Scientist: How does the starting antibody Fv sit on its target, a DUF4825 domain-containing protein from Peptoniphilus?

Target: MKKFIPIIFALVLIFSSCKKKEESLYDFKTDFVGDNTRVSQIVSKEAYPKNFETGEIKILSEKEPYGLKIFCKNFEDTEKEDLFKNAATTFALIKNLDNLSYVDADEKEIFSFSRAEVEEGLQKEETSLDKISESQESLENFINK

Starting design: VH: QVQLQESGPGLVKPSETLSLTCTVSGFSLTSDLFHWVRQAPGKGLEWLGVINGKGWKLYNTPFTSRLTISVDTSKNQFSLKLSSVTAADTAVYYCARNSIDGIDHWGQGTLVTVSS VL: EIVLTQSPDFQSVTPKEKVTITCRASQSVYNTVHWYQQKPDQSPKLLIKHGSTLQSGIPSRFSGSGSGTDFTLTINSLEAEDAATYYCQQPSSDSFTFGQGTKLEIK

In silico complex, binder last:
């Protein structure tokens, strides 16, 4: 954003005390999968394995168990285990989410995770969704491991 | 400093396609949400749809057959196409940016009149 | 489809008085309702987010409350500059819909 950067630099010079804080992934944490603004931005802002792309989402929030479907492309070289960290991050940030699916363009399930399955995997690594989600630092440490 | 600005023809003939572009500065087109909202003269706000640069998008149900929203991240622009317009599509069209919770930046709006 | 119904559609108001505007959702939208102000010939401006959180730069005479299906915007001591149309909006599930609006005019 070459043209915008000069404008931002000018504003920063004038308004050091008025600068906006950059939004982190943790700032989008929500109690409700039905919160489309936060949920859609969580999915878009996560970093995925090489070549794996996400797009549309479908929220299943009419009744429990609550679900989220993420439409994806370029998944041929991705294994389910490659997405475990993403799934854990998504469950950690969306408190009432029970089931997460990655689906193809025809809505065929490619990979799926349950909250229980992810908690069990995290317990083997001596952590939990609650520990991951307790602060921005805790989330970032988990993602960057 | 203008952060969102609508552009396009102010007059469109019935049955043709309404086409608008929003030029964005100061925000990420790849992860932020960007809306089209319209307002017919003397009427309320009507949400049309939302998009980001990664292909996430959602259209208001009555418009799903006529509306296309697209993004060009290399130009920092997103656009609206509404096909088969009638006089009922006459409105001020706003482009807007959604922060973490609400729509906190709006363009000035552009009036589009559908008339023979 | 989630429908937001505001009340009243129109209110003539006296400065310094308290004004209350309601927004009712056809189904639960949790606490995700936002409120906007639109003055004549201007773009909308965000006032309240997540039902009750005041947007930066908005006067403290504005407040919001509610969750689930029933939400309220309150102006505790109306000023002449508050004459505008007010909209609630929800971003829940598969839509980002607005209420029909409430117009406030000064007596």

Colleague: All structures and effects here come from computation, not experiment. Numbering runs sequentially along each chain, and residues not marked heavy or light are the target's. Heavy I100 rests against E23, D27, F28 and R38, while heavy D101 forms a salt bridge with R38. Heavy W56 covers N36, S40 and strand residues G55 to I57. The light CDR3 backbone hydrogen-bonds to G34 and N36.

Scientist: What about K to Y at heavy position 54, H to E at heavy 105 and D to S at light 94?

Colleague: The lysine hydrogen-bonds to the S44 backbone, the histidine has no lasting contact, and the aspartate grazes N36. Predicted affinity is essentially unchanged, so the starting design stays. The tyrosine lies against S44 and K45, and heavy N52 bonds to Q41, but light H50 leaves R38, perhaps an even trade.

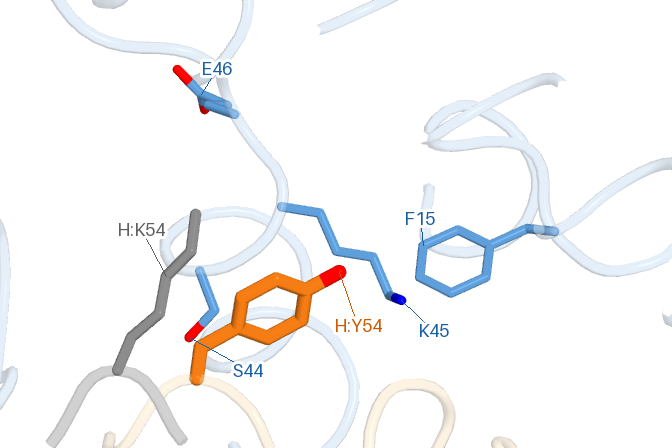
K to Y at heavy 54, with the old side chain gray, the new orange, and target F15, S44, K45 and E46 blue. Each close-up shows one of several predicted models, with close polar atoms joined by dashes; the text follows the consensus of the predictions, so the two can differ.

Scientist: And I to T at heavy position 100?

Colleague: That isoleucine sits against E23, D27, F28 and R38. The modelled interaction gets weaker. Threonine hydrogen-bonds to E23 but gives up D27 and F28, suggesting that nonpolar packing is worth more here.

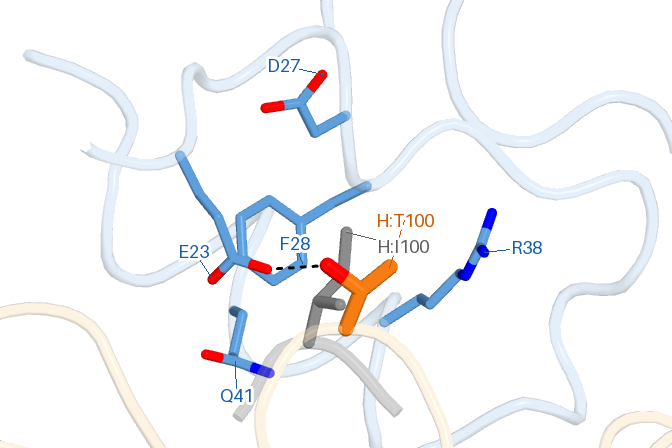
I to T at heavy 100, with target E23, D27, F28 and R38.

Scientist: What does G to M at heavy position 26 do?

Colleague: The glycine has no stable target contact. The mutation is predicted to be harmless, but is not kept. Methionine only brushes K20, probably too lightly to matter.

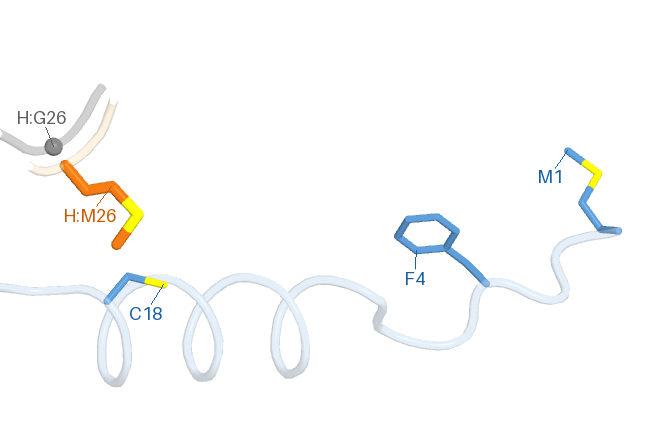
G to M at heavy 26, with target M1, F4 and C18.

Scientist: And G to Y at heavy position 55?

Colleague: This glycine just reaches E56. Predicted affinity holds level, so the starting design remains. The tyrosine finds no consistent partner, which likely explains why.

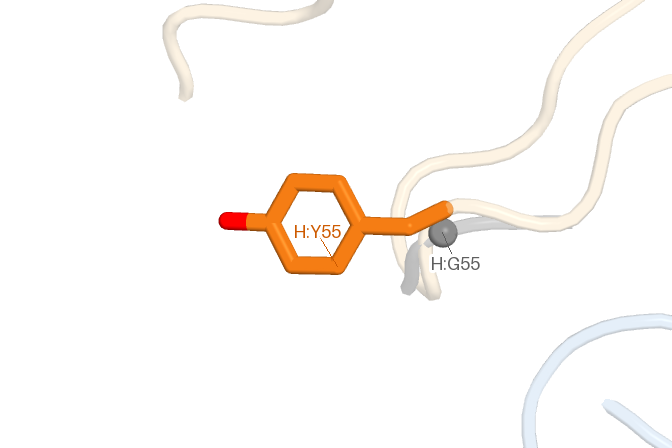
G to Y at heavy 55, with no target residue near enough to draw.

Scientist: How about L to S at heavy position 33, I to D at heavy 100 and F to I at light 96?

Colleague: The leucine covers T37 and Q41, the isoleucine the F28 patch, and the phenylalanine N36 and T37. Predicted affinity decreases sharply. No reliable bound arrangement emerges. Lost hydrophobic packing is a plausible cause, but no single mutation can be blamed.

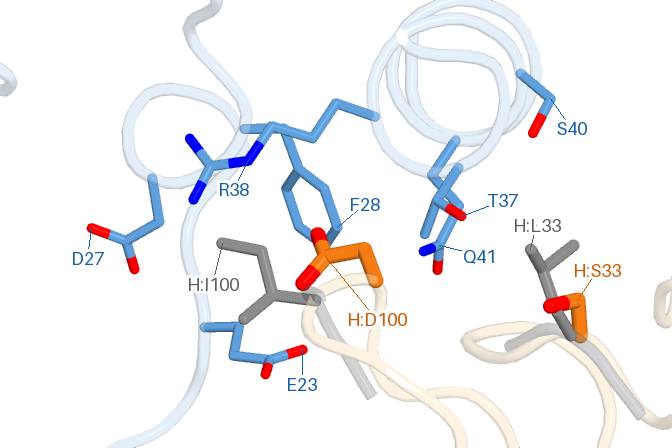
I to D at heavy 100 and L to S at heavy 33, overlaid on the earlier pose beside target F28, T37, R38 and Q41.

Scientist: What about N to H at heavy position 98?

Colleague: The asparagine only skims T37. The mutation is computed to be strongly unfavorable. The antibody cannot be placed with confidence, and so faint a contact doesn't explain that. Perhaps asparagine supports the shape of heavy CDR3.

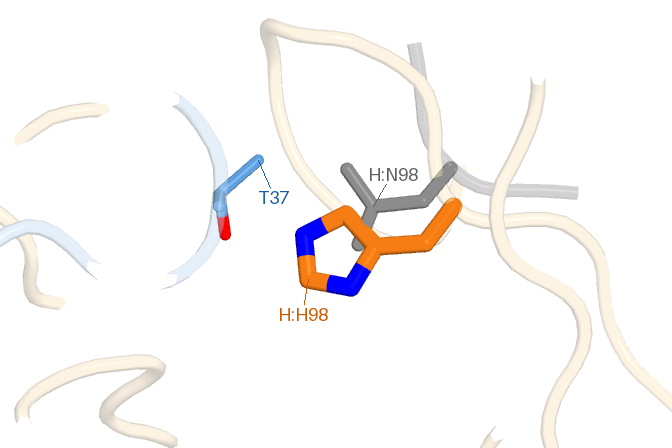
N to H at heavy 98, with target T37.

Scientist: And P to S at light position 91?

Colleague: The proline's backbone hydrogen-bonds to that of N36. Predicted affinity increases, making this the best design so far. Serine keeps that bond and adds one to T37. Elsewhere, heavy S31 meets S44, and salt bridges join heavy D32 to K45 and heavy R97 to E23. The small hydroxyl side chain may let the whole interface settle.

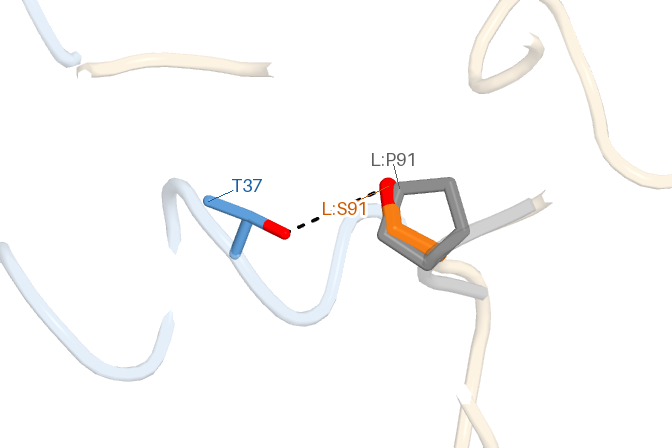
P to S at light 91, with target T37.

Scientist: From there, what about L to H at heavy position 58, S to D at light 91 and S to K at light 92?

Colleague: The leucine grazes N36, light S91 bonds to N36 and T37, and light S92 brushes G34 and N36. The modelled interaction weakens. The aspartate still bonds to T37, but loses N36 and sits near D35, while light H50 loses D35 and R38. The new histidine and lysine gain no contacts. Repulsion between the aspartates may contribute.

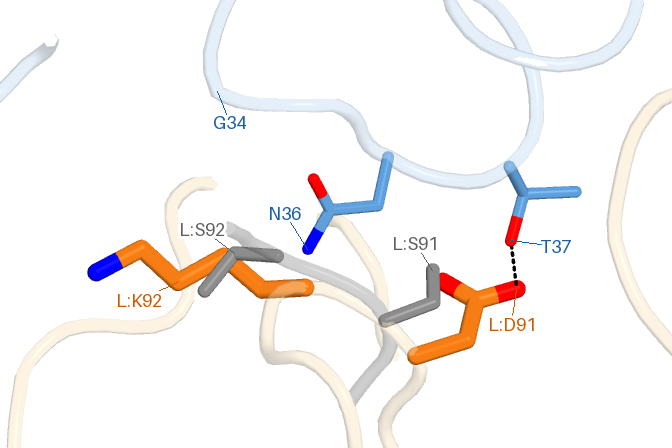
S to D at light 91 and S to K at light 92, with target G34, N36 and T37.

Scientist: What happens with I to V at heavy position 100, D to Y at heavy 101 and S to I at light 92?

Colleague: The isoleucine contacts E23, F28 and R38, the aspartate pairs with R38 while close to D35, and the serine skims G34 and N36. This variant is predicted to be harmful. Valine keeps the packing, tyrosine merely leans on R38, and light I92 hardly reaches G34. Losing the salt bridge may matter, though the bond from light S91 to N36 goes too.

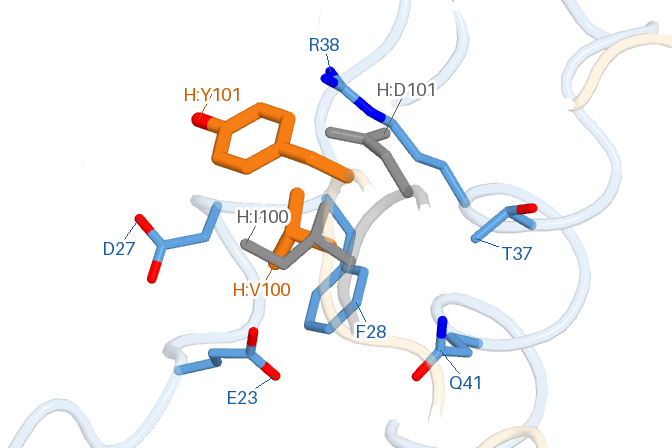
I to V at heavy 100 and D to Y at heavy 101, with target E23, F28 and R38.

Scientist: And I to W at heavy position 100?

Colleague: The isoleucine still nestles against E23, F28 and R38. The modelled interaction gets much weaker. There is no trustworthy complex to inspect, but tryptophan is probably too bulky for this spot.

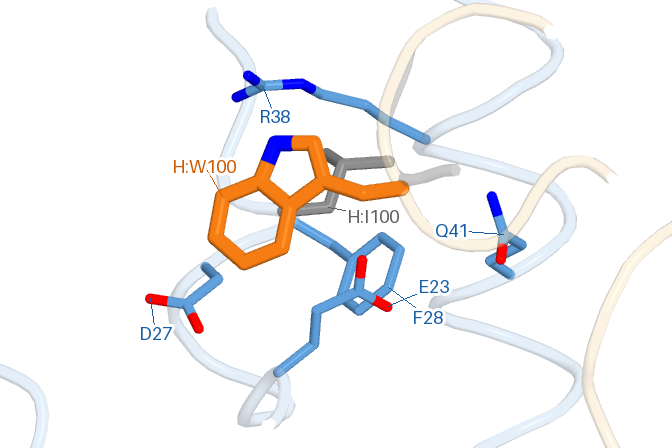
I to W at heavy 100, overlaid on the earlier pose beside target E23, F28 and R38.

Scientist: How about N to L at heavy position 52, W to N at heavy 56 and S to N at heavy 99?

Colleague: Heavy N52 grazes S44, the tryptophan spans N36, S40 and the strand, and the serine's backbone bonds to Q41. Predicted affinity decreases greatly. Leucine reaches S40, but heavy N56 retains only G55 and E56, and the Q41 bond disappears. Heavy S31 and heavy D32 also release K45. Removing the aromatic ring may be part of the cost.

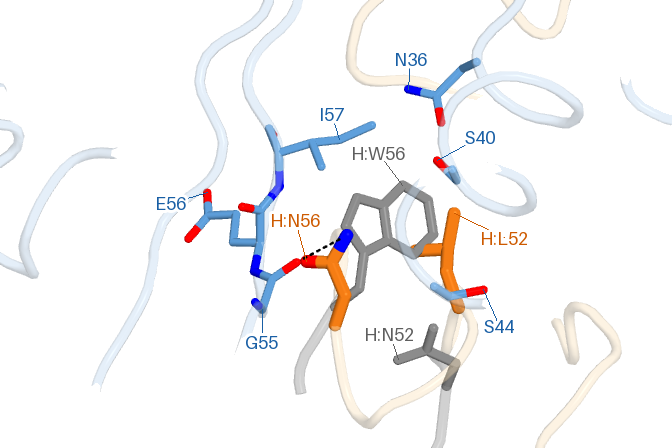
W to N at heavy 56 and N to L at heavy 52, with target N36, S40, S44 and I57.

Scientist: What about S to G at light position 93?

Colleague: The serine bonds to S61 and, through its backbone, to G34 and N36. The mutation is computed to be neutral and is not carried forward. The S61 bond and some heavy-chain contacts go, while light S92 gains a bond to G34. Glycine preserves the backbone bonds, which seem to be what counts.

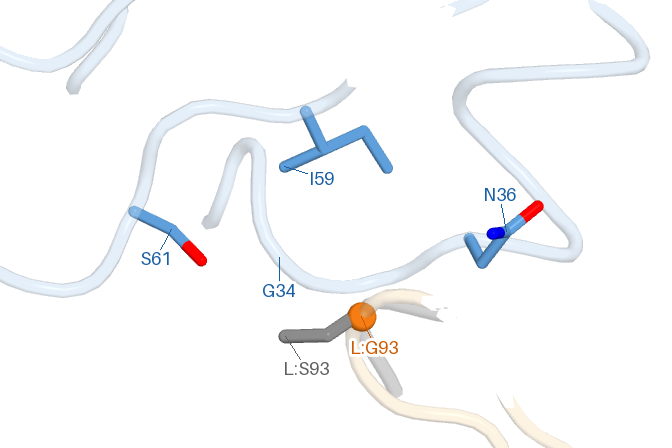
S to G at light 93, with target G34, N36 and S61.

Scientist: And S to F at light position 92?

Colleague: This serine makes only glancing contact with G34 and N36. The modelled interaction gets stronger, and the variant becomes the best design so far. Phenylalanine lies against G34, where the absence of a side chain may let a ring approach the backbone. That apparently outweighs light Y30 leaving G34 and light S91 losing its T37 bond.

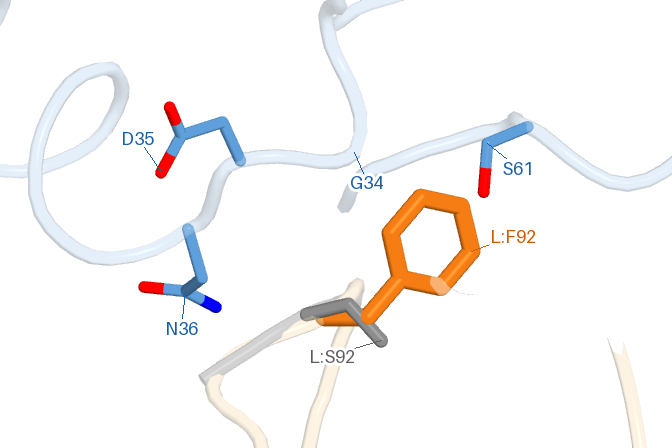
S to F at light 92, with target G34, D35, N36 and S61.

Scientist: What about D to G at heavy position 32, W to Y at heavy 56 and S to G at heavy 99?

Colleague: The aspartate pairs with K45 but lies near the like-charged E23. The tryptophan covers N36, S40 and the strand, and the serine's backbone bonds to Q41. Predicted affinity increases greatly, so this is now the best design so far. Tyrosine keeps S40 and I57 and hydrogen-bonds to N36. Heavy G99 retains the Q41 bond, and heavy G32 just brushes Q41. Heavy N52 bonds to S44, heavy K57 meets E56 and light F92 reaches S61, while heavy S31 lets go of S44 and K45. The new hydroxyl, relief of repulsion and added backbone freedom could each contribute, but none is isolated.

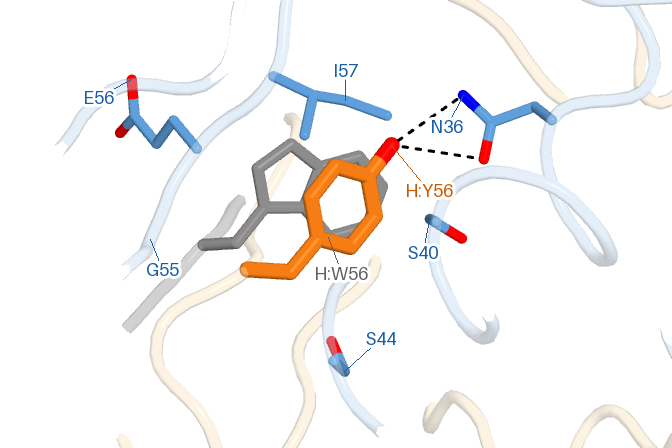
W to Y at heavy 56, with target N36, S40 and I57.

Scientist: And L to D at heavy position 33, I to T at heavy 100 and F to Y at light 96?

Colleague: The leucine covers T37 and Q41, and the phenylalanine N36 and T37. The isoleucine contacts E23, F28 and R38, with a backbone bond to T37. The combination is computed to be unfavorable. Aspartate bonds to S40 and Q41 and tyrosine to T37, but threonine loses R38 and T37, and heavy G99 loses its Q41 bond. The new bonds may not repay the cost of stripping water from polar groups.

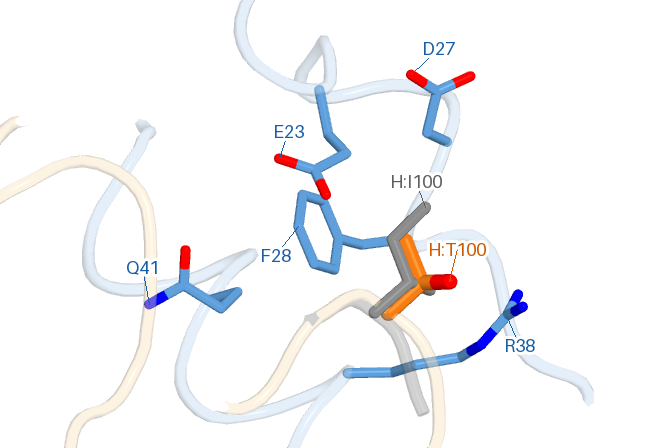
I to T at heavy 100, with target E23, D27, F28 and R38.

Scientist: Which design comes out best overall?

Colleague: The one combining light S91 and light F92 with heavy G32, heavy Y56 and heavy G99. Its predicted affinity is far above the starting design's, and its interface is modelled with confidence.

Final design: VH: QVQLQESGPGLVKPSETLSLTCTVSGFSLTSGLFHWVRQAPGKGLEWLGVINGKGYKLYNTPFTSRLTISVDTSKNQFSLKLSSVTAADTAVYYCARNGIDGIDHWGQGTLVTVSS VL: EIVLTQSPDFQSVTPKEKVTITCRASQSVYNTVHWYQQKPDQSPKLLIKHGSTLQSGIPSRFSGSGSGTDFTLTINSLEAEDAATYYCQQSFSDSFTFGQGTKLEIK

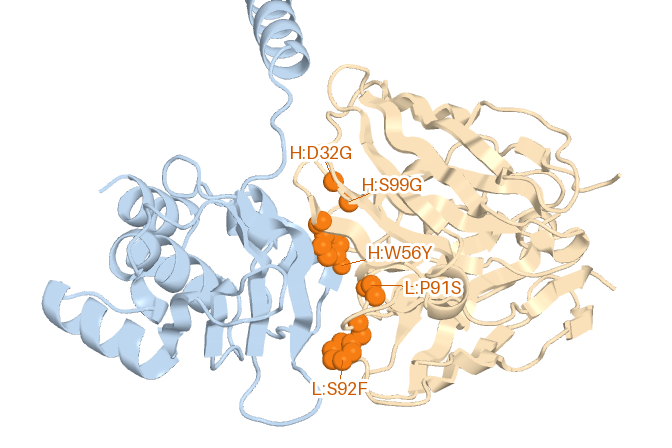
The final complex, with the target pale blue, the binder pale orange and side chains that differ from the start as orange spheres.

Scientist: So what does this target want from a binder?

Colleague: The predictions favor a medium-sized nonpolar side chain at heavy 100, against F28 and R38. Along G34 to N36, they favor light CDR3 backbone hydrogen bonds, with serine at light 91 and an aromatic ring at light 92. Less certainly, because these mutations come in groups, they favor tyrosine at heavy 56, glycines at heavy 32 and 99, an acid at heavy 101 for R38, and hydrophobic residues at heavy 33 and light 96 around T37.

They argue against threonine or tryptophan at heavy 100, histidine at heavy 98, and probably an acid at light 91 beside D35. Extra hydrogen bonds appear to pay only when the existing packing largely survives.